# Nanobody design against a Bacillota DNA-deoxyinosine glycosylase

Target, DNA-deoxyinosine glycosylase: MNARHIKHPFPPVVDENCTILILGSVPSIKSVEQNFYYGHPQNRFWKVLSALYGEDFVSKDKEEKRKLLLAHHVALYDSVEECDILGSSDAHISNVIPADIEGIIKGTKISKIFCNGATSLKYFEKYHKNLTATLLPSTSPANASWTLDKLIESWKIILK

Starting nanobody, numbered sequentially along the chain: EVQLVESGGGLVQPGGSLRLSCAASGRTSSEIWMGWFRQAPGKGRELVASIIPRGDITYYPDSVEGRFTISRDNAKRMVYLQMNSLRAEDTAVYYCAALYLNDNGKFKKYWGQGTQVTVSS

Predicted starting complex, target first:
């Protein structure tokens, strides 16, 4: 199993009108390949947002997804800007450089931050002690006991 | 295919009430999300109410919260928007929309044709 270095390869989705920020931990291999968030076809993130906002995010390309997110005032990034990964999962990351979350939210209307999964929250809390985030159950296929319906029920708190 | 047909629009005085109805017909795939939008002249479409059938989760923007109520009758395949304490700024064409999840895991969104609501003395 080879270690690899990752530096977050694409910018945050954000504009001045965003009211919430959703953070993953690090981009997956599939997301890096597609140069956009939550690229693994079995990740439920886009299905969850589709159900919450009544938009078909799943069928959209990355530019259309960006436009829909911003139309709903939703910002995206990850908690980790740069790290070393052993293997294919975020269970074995080291040498972490945190994302500049304070810089992302500056000049926006973001008032709530949500972490998609425990690893995201772990690194958020480690490096951003003056900010608060709410943990959400991971949309990753690895979180198999959480069905789409259970995810929708828990993630509804992102709606104000 | 699913078709959505709105009804119940009209002219009403400020402070009045209207109830909009949206009738769904066609296939009965899993309904995931239903909502009402409005579009005033020269503006984009604005969501004014939504409901997620699982758990009857509702959402309203601040501009209408406390005045508008979305509800549904699953047996009749109807979605309703009760609009109370209407104001001139509520004047718009109101559209029903619904999002469905097909058996093959794909989403499909449907729109009604719209019904005009005019709030004027």
């Amino acid at each position: 199993m080879n270690a690899r270095h990752i530096k977050h390869p694409f910018p945050p989705v954000v504009d001045e009108n965003c009211t919430i920020l959703i953070l993953g931990s690090v981009p997956s291999i599939k997301s890096v390949e597609q140069n956009f968030y939550y690229g693994h076809p079995q990740n439920r993130f886009w299905k969850v947002l589709s159900a919450l906002y009544g938009e078909d995010f799943v069928s959209k390309d990355k530019e259309e997804k960006r436009k829909l997110l911003l139309a709903h005032h939703v910002a995206l990034y990850d908690s980790v800007e740069e790290c070393d990964i052993l293997g294919s999962s975020d269970a074995h990351i080291s040498n972490v450089i945190p994302a500049d979350i304070e810089g992302i939210i500056k000049g926006t209307k973001i008032s709530k931050i949500f972490c998609n999964g425990a690893t995201s929250l772990k690194y958020f809390e480690k490096y951003h002690k003056n900010l608060t985030a709410t943990l959400l159950p991971s949309t990753s296929p690895a979180n198999a006991s959480w069905t789409l319906d259970k995810l929708i029920e828990s993630w509804k708190i992102i709606l104000k | 295919e699913v078709q959505l047909v709105e009804s119940g629009g009209g002219l009403v005085q400020p402070g009045g009430s209207l109830r909009l109805s949206c009738a769904a017909s066609g296939r009965t795939s899993s309904e995931i999300w239903m909502g009402w939008f409005r579009q005033a002249p020269g503006k984009g479409r604005e969501l004014v109410a939504s409901i997620i059938p699982r758990g009857d989760i509702t959402y309203y923007p601040d501009s209408v919260e406390g005045r508008f109520t979305i509800s549904r009758d699953n047996a009749k395949r109807m979605v309703y928007l009760q609009m109370n304490s209407l104001r001139a700024e509520d004047t718009a064409v109101y559209y029903c929309a619904a999002l469905y999840l097909n058996d093959n895991g794909k989403f499909k969104k449907y729109w009604g044709q719209g019904t005009q609501v005019t709030v004027s003395s």

All structures and effects described here are predictions from a structural model, and none has been measured.

## CDR3 and CDR1 at target residues 47–58

Trial 1 makes two CDR3 mutations in the starting design, the current lead: L to K at position 99 and F to S at position 107. L99 lies against target S50, G54 and E55, and F107 against K47, S50, D56 and V58. Predicted binding is greatly reduced, and the model cannot place the nanobody reliably. Losing two hydrophobic side chains probably weakens the packing, though their effects cannot be separated.

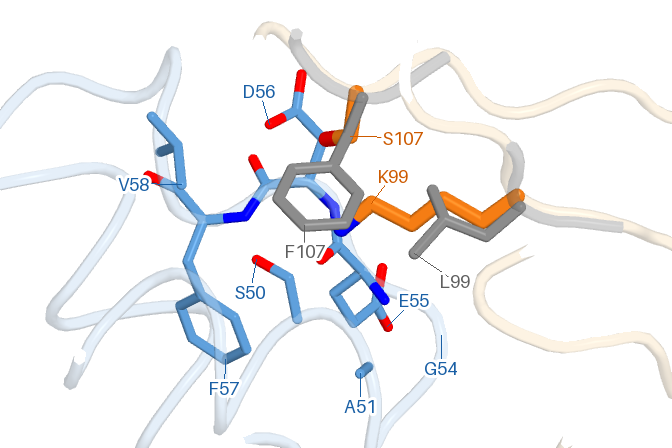
L to K at position 99 and F to S at position 107, overlaid on the earlier pose near S50, G54, E55, D56 and V58, with old side chains gray, new ones orange and target residues blue. These views use one predicted model apiece and draw its polar contacts as dashes; the text counts only contacts that most of the models share.

Trial 2 combines I to M at position 32 in CDR1 with K to R at position 109 in CDR3. I32 touches target A51, while K109 hydrogen-bonds to the backbone of target G54 and forms a salt bridge with E55. The pair is predicted to diminish binding sharply, leaving no dependable pose. Both mutations preserve chemical character, so shape may matter at one or both sites.

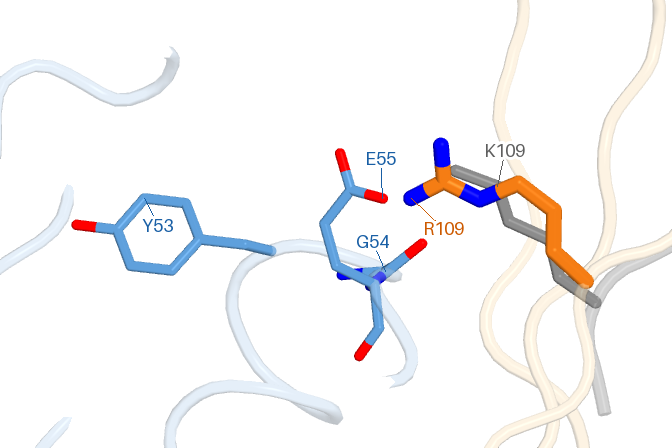
K to R at position 109, overlaid on the earlier pose beside target Y53, G54 and E55.

## The edges of the interface

Trial 3 introduces G to R at position 55 in CDR2 and G to D at position 105 in CDR3. The first glycine has no consistent target contact, and the second only grazes K47. Predicted binding is improved, and both mutations enter the current lead. D105 forms a salt bridge with target K47, while R55 brushes target D149 and E153. Each new charge faces an opposite one, a plausible benefit, but neither is tested alone.

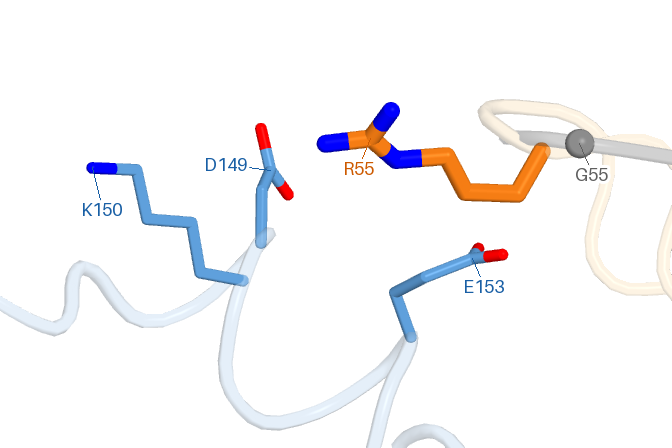
G to R at position 55, near target D149, K150 and E153.

## CDR2 at target L52 and K156

Trial 4 changes I to E at position 52, where the CDR2 isoleucine rests on target L52. Predicted binding falls steeply, and no trustworthy pose emerges. Burying a carboxylate against leucine is probably costly.

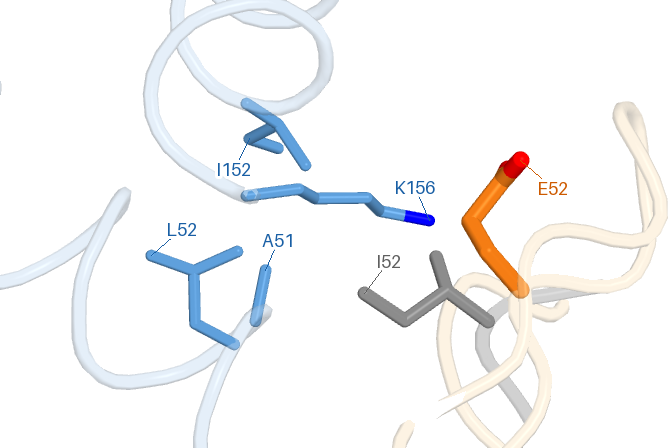
I to E at position 52, with target A51, L52, I152 and K156.

Trial 5 tries I to S at position 52, altering the same contact with target L52. This too is predicted to diminish binding greatly, with the placement uncertain. Serine is small and uncharged, so the two trials together suggest a need for hydrophobic bulk.

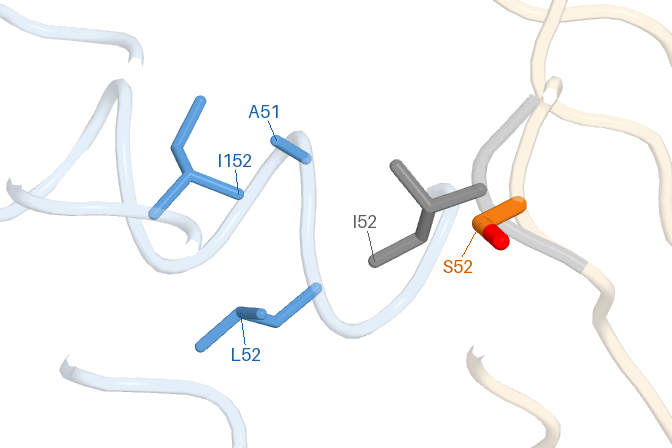
I to S at position 52, with target A51, L52 and I152.

Trial 6 makes I to L at position 57, a CDR2 residue lying against target K156. Predicted binding is much reduced. Leucine still touches K156, and the binder's L99 adds a contact with target D56, so the contacts do not explain the loss.

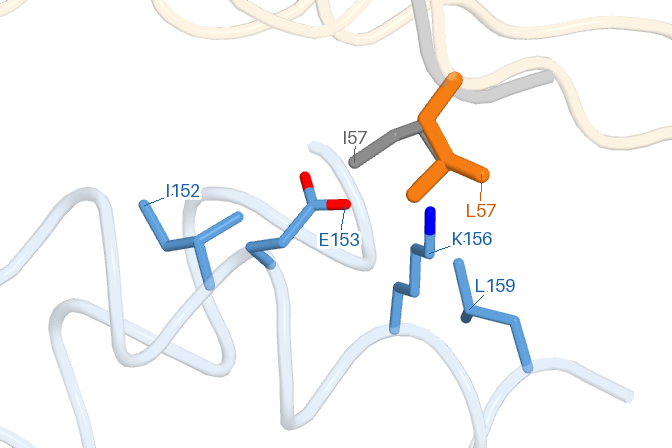
I to L at position 57, beside target I152, E153, K156 and L159.

## The target's 54–58 loop and the adjoining helix

Trial 7 tests K to I at position 109. The lysine lies against target G54, hydrogen-bonds to its backbone and pairs with E55. The model predicts a large drop in binding and finds no convincing pose. Isoleucine's side chain can make neither polar interaction, which is the likely cause.

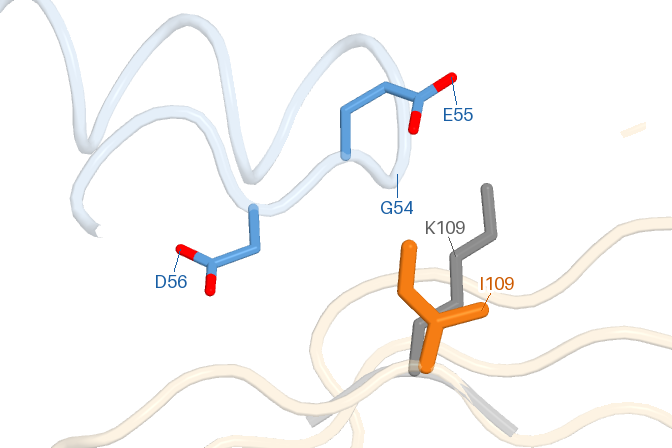
K to I at position 109, overlaid on the earlier pose near target G54, E55 and D56.

Trial 8 changes F to L at position 107, where the ring covers target S50, D56 and V58. Predicted binding is reduced. Leucine keeps D56 and V58 but loses S50, and the binder's D105 loses its salt bridge to K47. A flat ring probably spans this helix and loop better than a smaller, branched side chain.

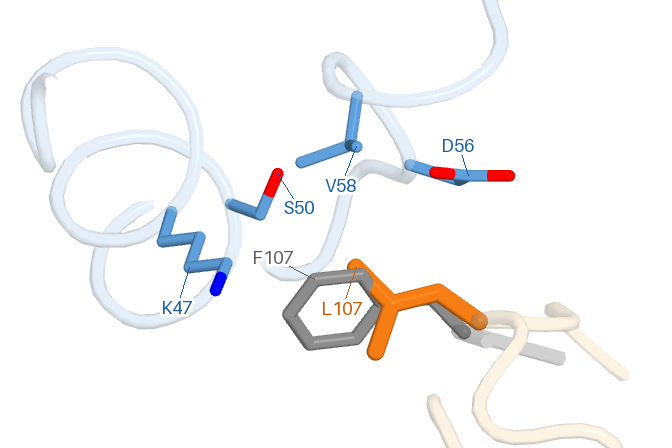
F to L at position 107, among target K47, S50, D56 and V58.

Trial 9 makes W to M at position 33 in CDR1, where tryptophan sits against target Y53 and G54. Predicted binding is severely reduced, and the pose becomes unreliable. Glycine leaves the backbone accessible to a broad ring, and flexible methionine probably cannot cover the same surface.

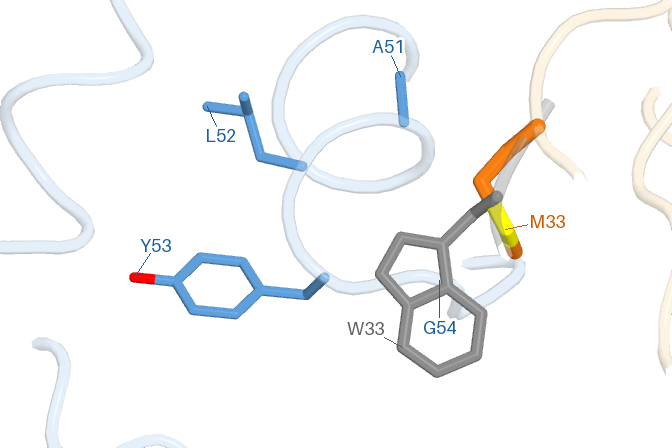
W to M at position 33, facing target A51, L52, Y53 and G54.

Trial 10 substitutes L to Y at position 99, the leucine that meets target S50, G54 and E55. The mutation is predicted to diminish binding markedly, with no well-defined placement. Tyrosine may be too bulky for this space.

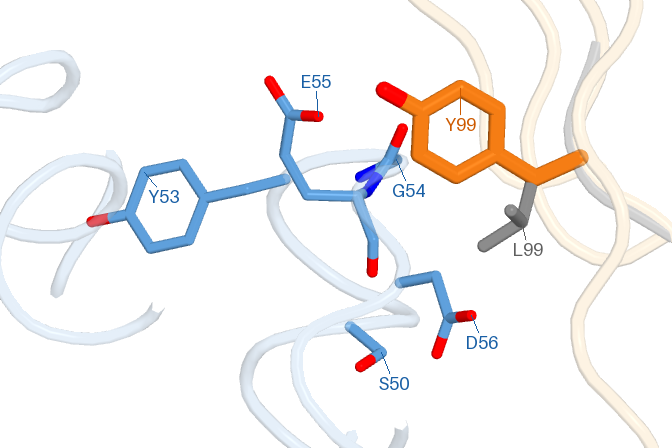
L to Y at position 99, overlaid on the earlier pose near target S50, Y53, G54, E55 and D56.

## CDR2 at the target's 149–159 helix

Trial 11 makes R to I at position 54. This CDR2 arginine lies against target D149 and forms a salt bridge with it. Predicted binding is improved, and the mutation joins the current lead. Isoleucine touches both D149 and I152, and the binder's R55 now rests against E153, although its Y59 eases away from L159. Hydrophobic contact with I152 seems worth more than the salt bridge, which may gain little because it competes with water.

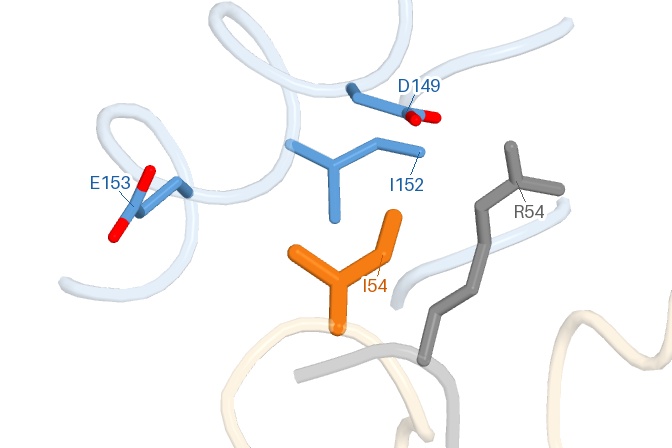
R to I at position 54, against target D149, I152 and E153.

## Aromatic side chains across the three CDRs

Trial 12 tries W to V at position 33, replacing the ring that lies on target Y53 and G54. Predicted binding is far weaker, and the model settles on no credible pose. Taken with methionine, valine suggests that hydrophobicity is insufficient without tryptophan's size and flatness.

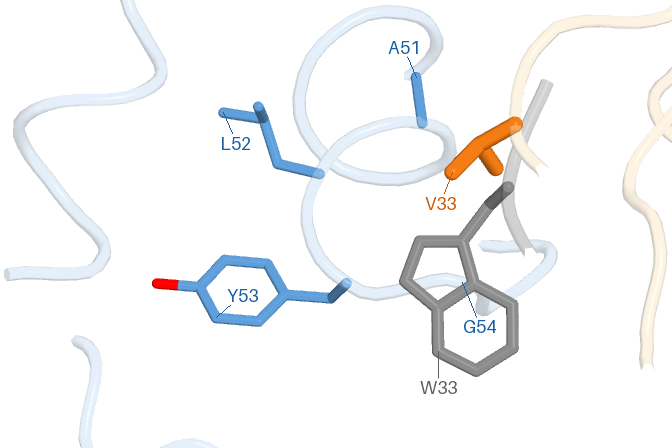
W to V at position 33, facing target A51, L52, Y53 and G54.

Trial 13 pairs Y to M at position 59 in CDR2 with F to W at position 107. Y59 only skims target L159, while F107 contacts K47, S50, D56 and V58. Together they are predicted to diminish binding. M59 sits against L159 and W107 keeps the same partners, but the binder's D105 loses its salt bridge to K47. These contacts offer no clear explanation, and either mutation could be responsible.

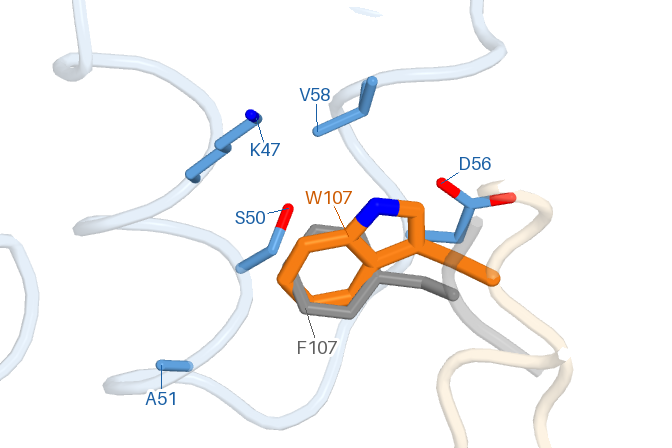
F to W at position 107, among target K47, S50, A51, D56 and V58.

Trial 14 combines W to Y at position 33 with F to K at position 107. The original rings cover target Y53 and G54, and K47, S50, D56 and V58, respectively. Predicted binding is greatly reduced, with no reliable placement. Shrinking one ring and removing the other probably costs packing, but this does not show how Y33 would fare alone.

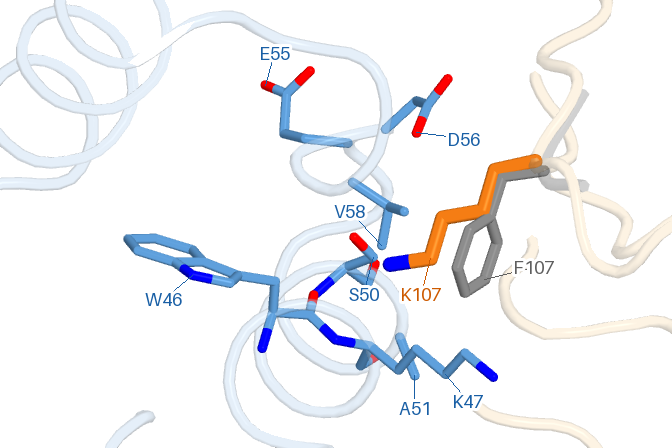
F to K at position 107, overlaid on the earlier pose near target K47, S50, D56 and V58.

Trial 15 makes F to Y at position 107, again at the ring touching target K47, S50, D56 and V58. The mutation is predicted to boost binding and is carried into the current lead. Tyrosine keeps S50, D56 and V58, and the binder's Y59 returns to L159. K47 loses both its ring contact and its salt bridge with D105, so that bridge appears dispensable. The hydroxyl may suit these partly polar surroundings, although no new hydrogen bond is seen.

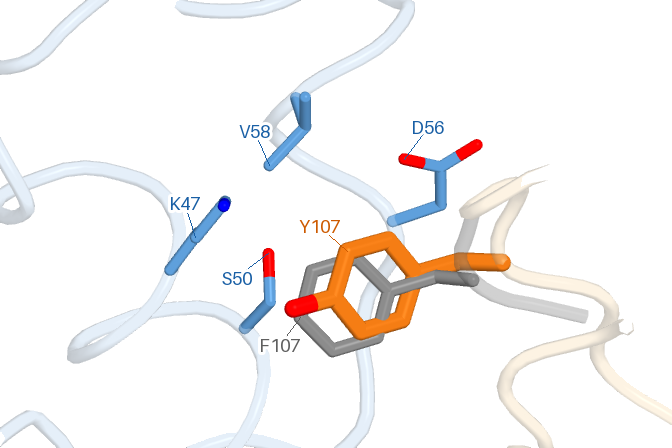
F to Y at position 107, among target K47, S50, D56 and V58.

## CDR3 at target G54 and E55

Trial 16 tests K to Q at position 109, where lysine bonds to the backbone of target G54 and pairs with E55. Predicted binding is reduced. Glutamine keeps the hydrogen bond but loses the salt bridge, and a new bridge between binder E65 and target K160 does not compensate. Since isoleucine cost more in its trial, both of lysine's polar interactions probably contribute.

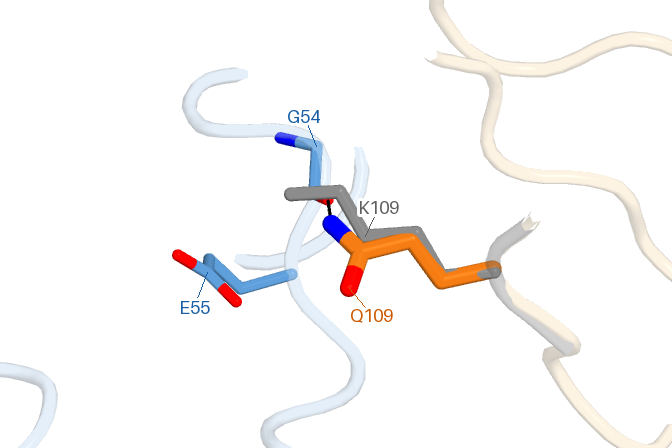
Q replacing K at position 109, beside target G54 and E55.

## The resulting design

The best design comes from trial 15 and carries R to I at position 54, G to R at position 55, G to D at position 105 and F to Y at position 107. Its predicted binding is greatly improved over the start, and its interface is modelled with confidence.

Final nanobody: EVQLVESGGGLVQPGGSLRLSCAASGRTSSEIWMGWFRQAPGKGRELVASIIPIRDITYYPDSVEGRFTISRDNAKRMVYLQMNSLRAEDTAVYYCAALYLNDNDKYKKYWGQGTQVTVSS

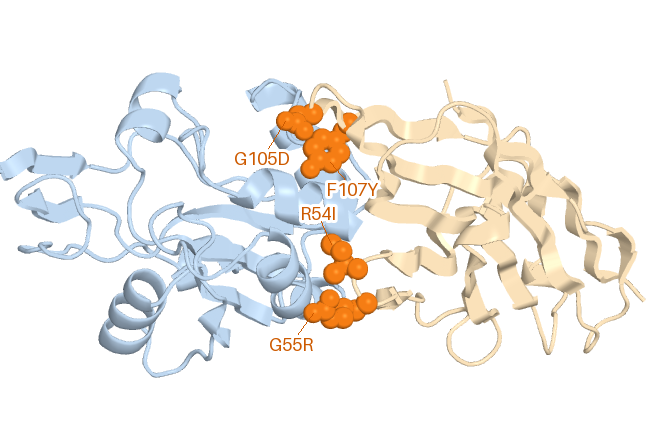
The whole final complex, with the target pale blue, the nanobody pale orange and the side chains that differ from the start as orange spheres.

## What this target favors

Around target residues 50–58, the predictions favor tryptophan at binder position 33 against Y53 and G54, isoleucine at 52 against L52, and leucine at 99 against G54 and E55. Position 107 does best with tyrosine across S50, D56 and V58, and 109 with lysine, which engages both the G54 backbone and E55. Binder I32 contacts A51 but is never varied alone.

Along the target's 149–159 helix, they favor isoleucine at binder position 54, reaching I152, and at 57, against E153 and K156. The binder's R55 ends up salt-bridged to E153 and its Y59 rests on L159, though their individual contributions are untested, as is that of D105.

The predictions argue against polar or charged side chains at binder position 52, smaller aliphatic ones at 33 or 107, tyrosine at 99, and losing the charge at 109. They also call for care with conservative mutations, since even I to L at position 57 brings a large predicted loss.